Interviewer: A tryptophan sits in the largely helical site on this target, a bacterial NadR/Ttd14 AAA domain-containing protein. The binder is an 87-residue minibinder.

Target sequence: MPGRKRQMKIAFIGASCVGKTTLLERYRETFKNDPGVVVCVAEAARMFFANHTVSDRFSVVTQGKIQLLALRNEQEAYATGAHLLFCDRSVLDAVVYVRACGDKLGANKLFERVQTWASTYSKLLLLDPVGIDYVTDGIRQEDLDTRQQFHDAFIHFFQETSLPYELLNGTFQERCRRIDEILEAFQEEEKIKLPG

Starting binder: GPAEALFDKTRNASAEGDEGDSLRFQMPSISFALRKMMDSEGPTEELLRAAAQVKAVKTFEELREALETFSDDILDRALAIIRAFLQ

This is the structural model for those sequences.
Amino acid sequence: MPGRKRQMKIAFIGASCVGKTTLLERYRETFKNDPGVVVCVAEAARMFFANHTVSDRFSVVTQGKIQLLALRNEQEAYATGAHLLFCDRSVLDAVVYVRACGDKLGANKLFERVQTWASTYSKLLLLDPVGIDYVTDGIRQEDLDTRQQFHDAFIHFFQETSLPYELLNGTFQERCRRIDEILEAFQEEEKIKLPG
Amino acid sequence: GPAEALFDKTRNASAEGDEGDSLRFQMPSISFALRKMMDSEGPTEELLRAAAQVKAVKTFEELREALETFSDDILDRALAIIRAFLQ
Repeated sequence: MPGRKRQMKIAFIGASCVGKTTLLERYRETFKNDPGVVVCVAEAARMFFANHTVSDRFSVVTQGKIQLLALRNEQEAYATGAHLLFCDRSVLDAVVYVRACGDKLGANKLFERVQTWASTYSKLLLLDPVGIDYVTDGIRQEDLDTRQQFHDAFIHFFQETSLPYELLNGTFQERCRRIDEILEAFQEEEKIKLPG
Repeated sequence: GPAEALFDKTRNASAEGDEGDSLRFQMPSISFALRKMMDSEGPTEELLRAAAQVKAVKTFEELREALETFSDDILDRALAIIRAFLQ
């Protein structure tokens, strides 16, 4: 008789331009042939902006809609029963973005409505801009300043809320090694086999 | 009754988006709750049937009709799970 299985939910969070897309694409490619075992949850902001034009991308209204979409996408992924939910961002990213842009009351409202849901993450992996060599000639200084502003806001958010998280730093290969370690530990604990 | 309470709770959670997309967002909270029940007590025939019905829904009216066929026990438990996680 099969025992009760646990689902692991890992979310990759942080500022833009921290190498998240490249990192996740490696793991999506690894997982593509095993959708009953791993479900990848796409970035809600990308889905939202594919269908909407807004005057302020970081307003509480816009980020609130993105947050609800992320929440629903994670619920749908959980409902599949897959062993691993591999999330491109979390419901917390919207909170941090609104706060970073100066709307503290709006950010508090967005946090309160997902505060219980945040307990569903097995790992929150905050991507560190330090140690990433993705800066190219086409990147504007204001984009780099915005990256640091949002990264600092994530650090402050976790310090204030005491929510558990892990900073993912180092080279691309060091980050992959750490992710592999997390996945291997899960496989051993749950007596399952993940792809790759 | 409990079907209407669950429908209203799920609909209100989805109402901030485009009305054309609301059903796509509403169904996942119910599907999440049914999966949570199956994970804690095993996938009974009743729970599997309920999950399949929710997955097949294409309109809000179909969702309401499906929920009206669920037992009060499933509806009450699903609502409790949604309230616990999705305040």

How do they meet?

Designer: That tryptophan, the target's Trp117, touches binder residues Phe32, Phe85 and Leu86, while the binder's second helix runs past the target's Arg72, Gln75 and Tyr78. All structures here are predictions, and the outcomes are computed from them, not measured.

Interviewer: The first trial changes the binder's Glu16 to Asp. What happens?

Designer: Glu16, in a loop, lies against the target's Leu68 and forms a salt bridge with its Arg113. The variant ranks far lower and has no reliable docked position. Aspartate keeps the charge but is one methylene shorter, so reach probably matters.

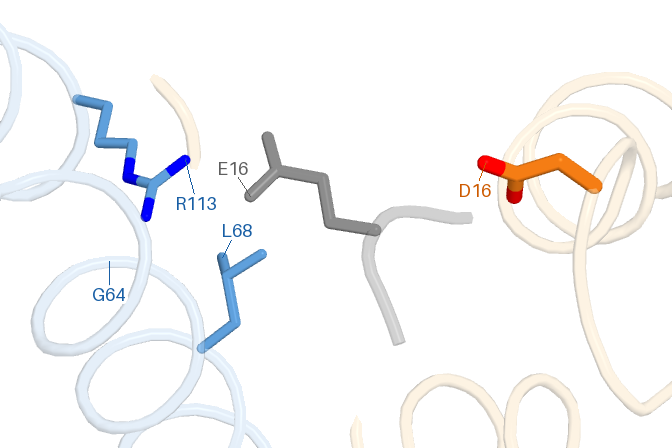
Glu16 to Asp, overlaid on the parent's pose, with the old side chain gray, the new one orange and target residues Gly64, Leu68 and Arg113 blue. The close-ups each come from a single predicted structure, whose polar contacts are dashed; the discussion ignores those that don't recur across predictions.

Interviewer: And Glu16 to Gln?

Designer: Replacing that same partner of Arg113 is predicted to be deleterious, though less severely. The placement is again uncertain. Glutamine has the length without the charge, so the position seems to need both, and Glu16 stays.

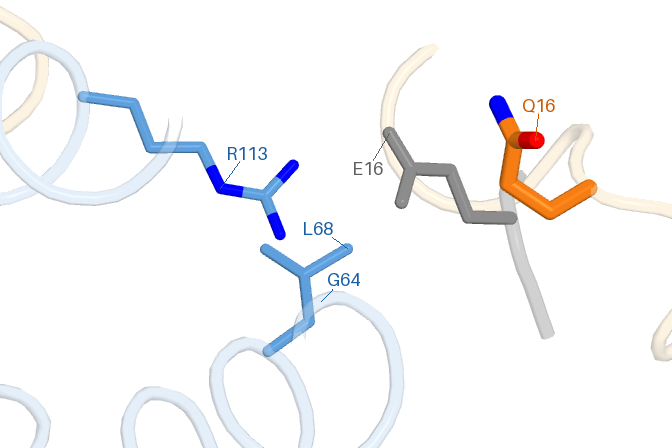
Glu16 to Gln, overlaid on the parent's pose near target residues Gly64, Leu68 and Arg113.

Interviewer: What about Pro28 to His, in the binder's second helix?

Designer: Pro28 touches the target's Arg72, Gln75 and Glu76. This variant ranks higher and becomes the parent sequence, against which further substitutions are judged. His28 keeps Arg72 and Glu76, and Arg72 gains a salt bridge from binder Asp21 and packing from binder Arg24. The binder's Phe25 shifts from target Leu69 to Leu71, and its Leu86 leaves Trp117. Removing a proline may let the helix settle better.

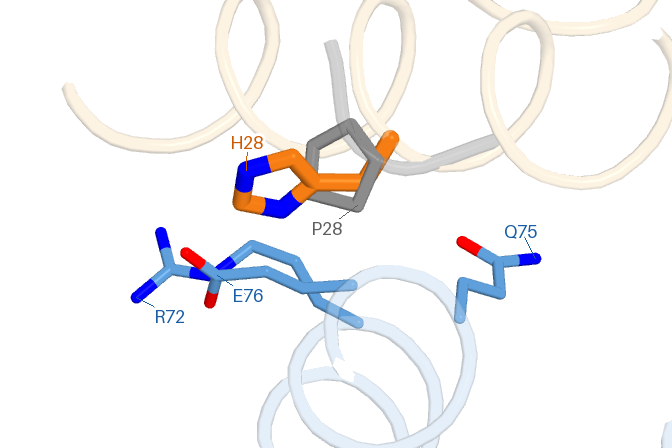
Pro28 to His, with target residues Arg72, Gln75 and Glu76.

Interviewer: How does the binder's Phe85 to Leu fare?

Designer: Phe85, in the fifth helix, rests on the target's Thr116, Trp117 and Thr120. Leucine ranks much lower, with no dependable model of the complex. It probably cannot cover that patch as the broad aromatic ring does.

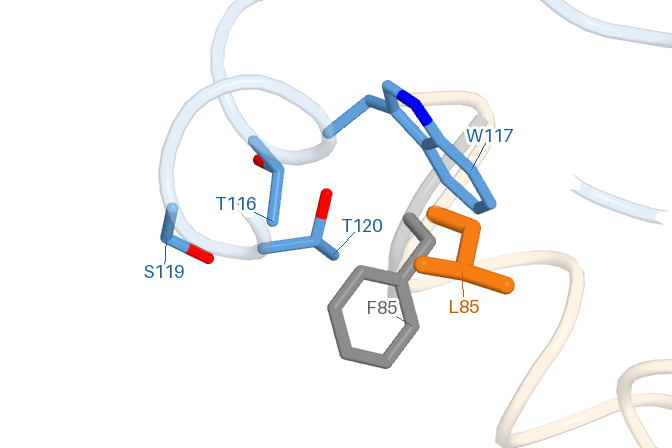
Phe85 to Leu, superimposed on the parent's pose beside target residues Thr116, Trp117, Ser119 and Thr120.

Interviewer: And Ser14 to Val, in the binder's first helix?

Designer: Ser14 only grazes the target's Leu68. The substitution is predicted to be strongly deleterious, leaving the binder's placement unresolved. So slight a contact does not explain that.

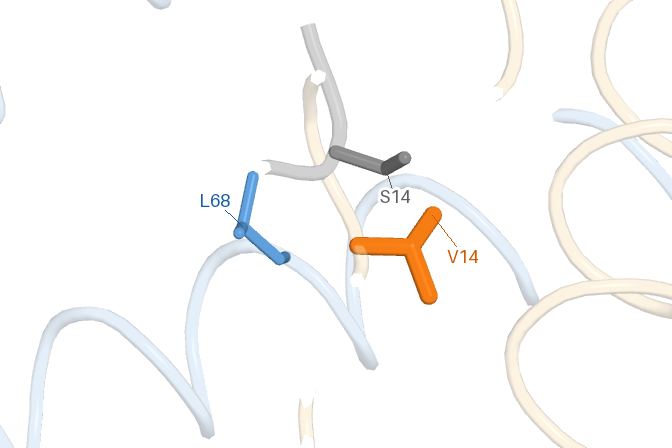
Ser14 to Val, near target residue Leu68.

Interviewer: What does His28 to Lys do to the binder?

Designer: His28 lies against the target's Arg72 and Glu76. Lysine ranks far below it and yields no trustworthy arrangement. Although it might pair with Glu76, its positive charge could be unwelcome beside Arg72.

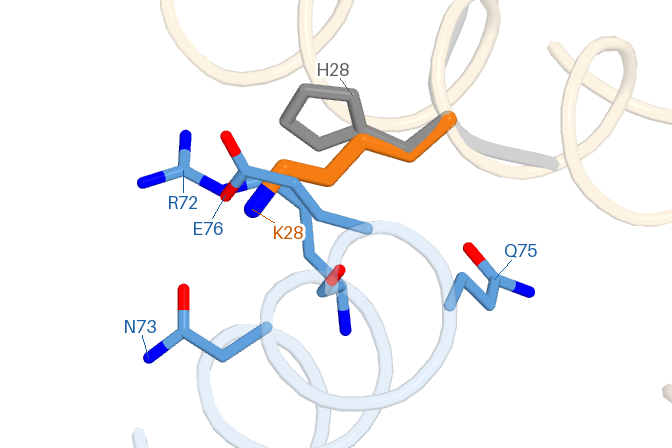
His28 to Lys, overlaid on the parent's pose with target residues Arg72, Asn73, Gln75 and Glu76.

Interviewer: Further along that helix, what about Asp39 to Phe?

Designer: Asp39 hydrogen bonds to the target's Tyr78 and has a backbone hydrogen bond with its Arg4. The prediction is strongly deleterious, with no convincing docking. Phenylalanine's side chain cannot make that bond to Tyr78, and its bulk may suit this polar edge poorly.

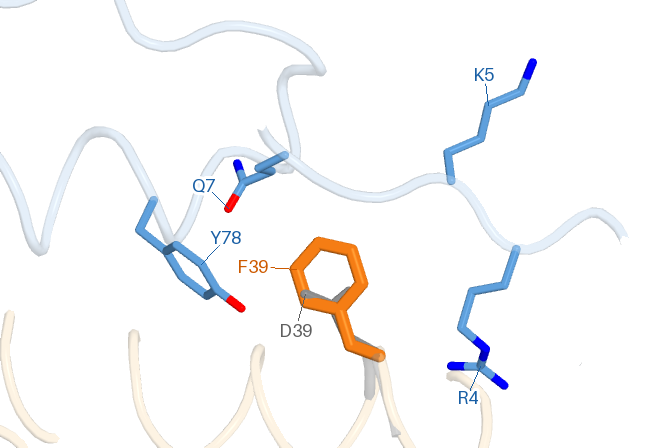
Asp39 to Phe, placed on the parent's pose among target residues Arg4, Lys5, Gln7 and Tyr78.

Interviewer: What comes of Leu86 to Ile, in the binder's tail?

Designer: Leu86 contacts the target's Leu71. Isoleucine is predicted to be beneficial and joins the parent sequence. It still touches Leu71, while binder Phe85 gains a hydrogen bond with Trp117, backbone to backbone, and binder Ser29 loses its backbone hydrogen bond to target Gln75. Branching nearer the main chain may hold the tail in a more suitable shape.

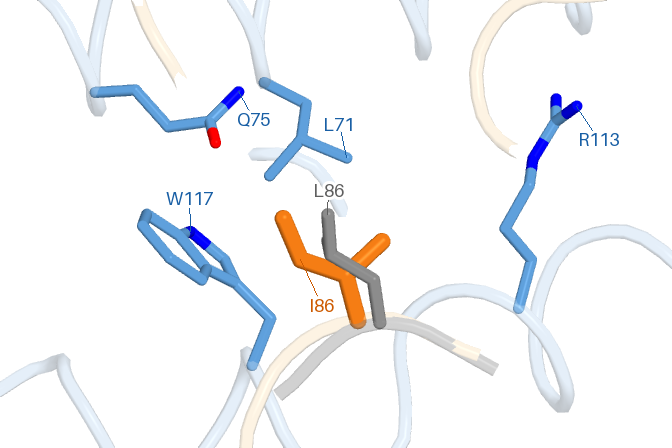
Leu86 to Ile, with target residues Leu71, Gln75, Arg113 and Trp117.

Interviewer: And the binder's Gly17 to Leu?

Designer: This loop glycine just brushes the target's Leu68. The variant ranks far higher and is the new parent sequence. Leu17 nestles against target Lys65, Leu68 and Leu69, while binder Glu16 and Asp21 pick up packing with Leu68 and Leu69, respectively. Leucine probably buries a hydrophobic patch that glycine leaves exposed.

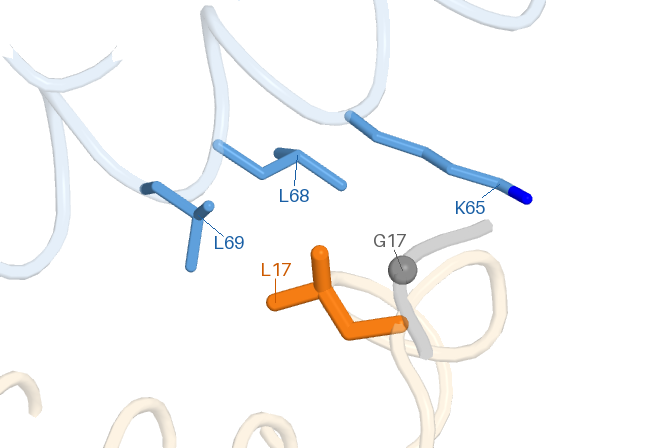
Gly17 to Leu, with target residues Lys65, Leu68 and Leu69.

Interviewer: How does His28 to Ala compare with that parent?

Designer: The binder's histidine still meets the target's Arg72 and Glu76. Alanine is predicted to be neutral, so His28 stays. Ala28 keeps both contacts, and binder Arg24 adds packing and a salt bridge with Glu76. The ring looks dispensable, suggesting that histidine's earlier advantage comes mostly from replacing proline.

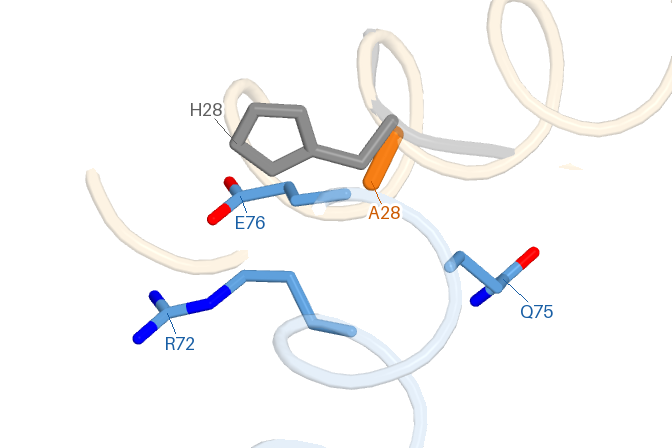
His28 to Ala, with target residues Arg72, Gln75 and Glu76.

Interviewer: What about Arg35 to Gln, on the same binder helix?

Designer: Arg35 leans on the target's Tyr78 and Ala79. The two designs rank about level, and the parent sequence stands. Glutamine touches the same pair, so the positive charge appears unnecessary.

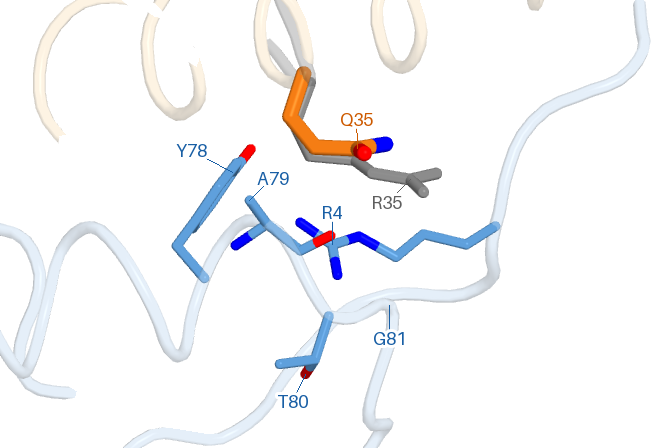
Arg35 to Gln, with target residues Arg4, Tyr78, Ala79, Thr80 and Gly81.

Interviewer: And Ala84 to Val, in the binder's fifth helix?

Designer: Ala84 makes a backbone hydrogen bond to the target's Thr116. The ranking hardly moves, and alanine is retained. Valine preserves the bond, which presumably depends little on the side chain.

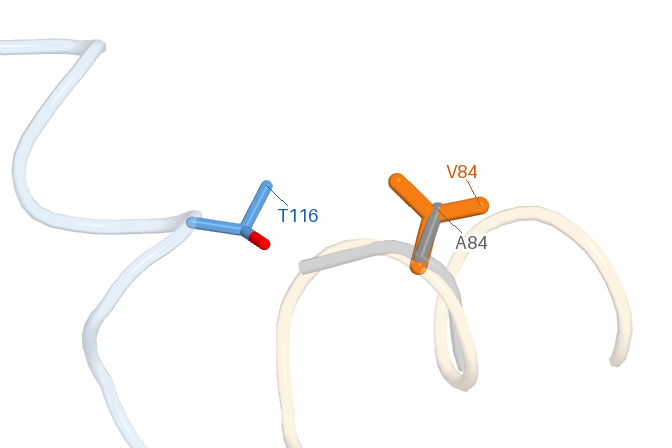
Ala84 to Val, beside target residue Thr116.

Interviewer: What happens with the binder's Arg35 to His?

Designer: Arginine's contacts are again the target's Tyr78 and Ala79. This trial comes out neutral and is not carried forward. Histidine keeps both, while binder Asp21 gains a backbone hydrogen bond to target Arg72 and binder Asp39 a salt bridge with target Arg4. Those additions bring no clear advantage, and position 35 seems to need only modest packing.

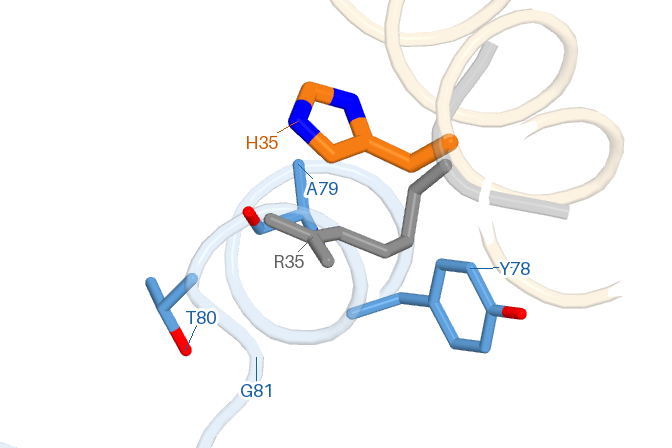
Arg35 to His, with target residues Tyr78, Ala79, Thr80 and Gly81.

Interviewer: And Leu17 to Trp, in the binder's loop?

Designer: Leu17 covers the target's Lys65, Leu68 and Leu69. Tryptophan ranks far lower, and the binder cannot be placed with confidence. Since leucine outranks both glycine and tryptophan, the patch probably rewards a medium hydrophobic side chain but cannot accommodate the large indole.

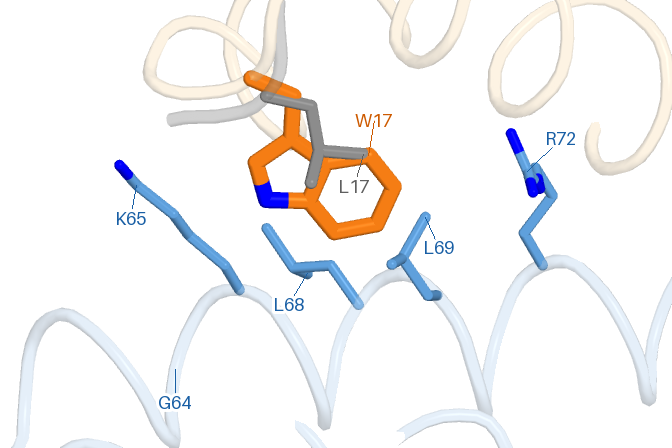
Leu17 to Trp, overlaid on the parent's pose with target residues Gly64, Lys65, Leu68, Leu69 and Arg72.

Interviewer: What about Ser31 to Val, in the binder's second helix?

Designer: Ser31 has only a glancing contact with the target's Ala79. A neutral effect is predicted, so serine remains. Valine scarcely reaches Ala79 either, although binder Asp21 gains a backbone hydrogen bond to target Arg72. The position is probably too peripheral for this swap to matter.

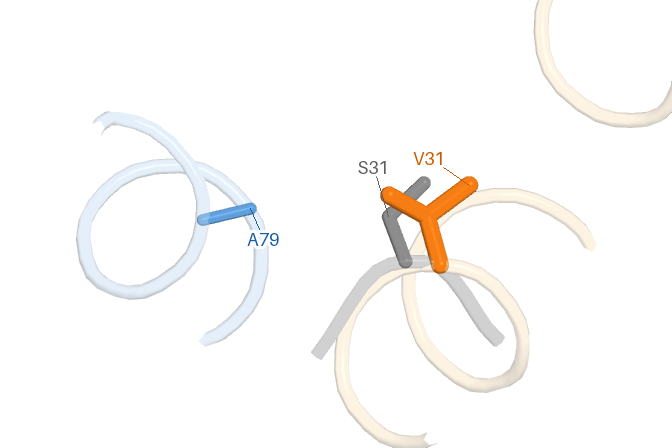
Ser31 to Val, near target residue Ala79.

Interviewer: Which design is best overall?

Designer: The one combining Pro28 to His, Leu86 to Ile and Gly17 to Leu. It ranks far higher than the start, and its interface is predicted with confidence.

Its sequence is: GPAEALFDKTRNASAELDEGDSLRFQMHSISFALRKMMDSEGPTEELLRAAAQVKAVKTFEELREALETFSDDILDRALAIIRAFIQ

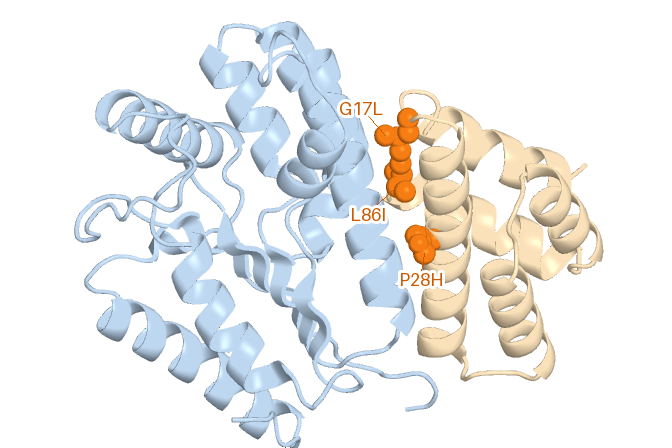
The whole final complex, with the target pale blue, the binder pale orange and side chains that differ from the start as orange spheres.

Interviewer: So what does this target want from a binder?

Designer: The predictions favor a binder with leucine at 17 over the target's Lys65, Leu68 and Leu69, and glutamate at 16, with the length and charge to pair with Arg113. They favor phenylalanine at binder position 85 against Trp117, isoleucine at 86 against Leu71, and aspartate at 39 bonding to Tyr78. Histidine or alanine suits position 28, beside the target's Arg72 and Glu76. The binder's Asp21, Phe25 and Phe32 also carry the modelled interface, though no trial tests them, while positions 31, 35 and 84 tolerate the substitutions tried.

The predictions argue against proline or lysine at 28, glycine or tryptophan at 17, and valine at 14. They also disfavor shortening or neutralizing Glu16, trading Phe85's ring for leucine, and putting a bulky hydrophobic group in place of Asp39.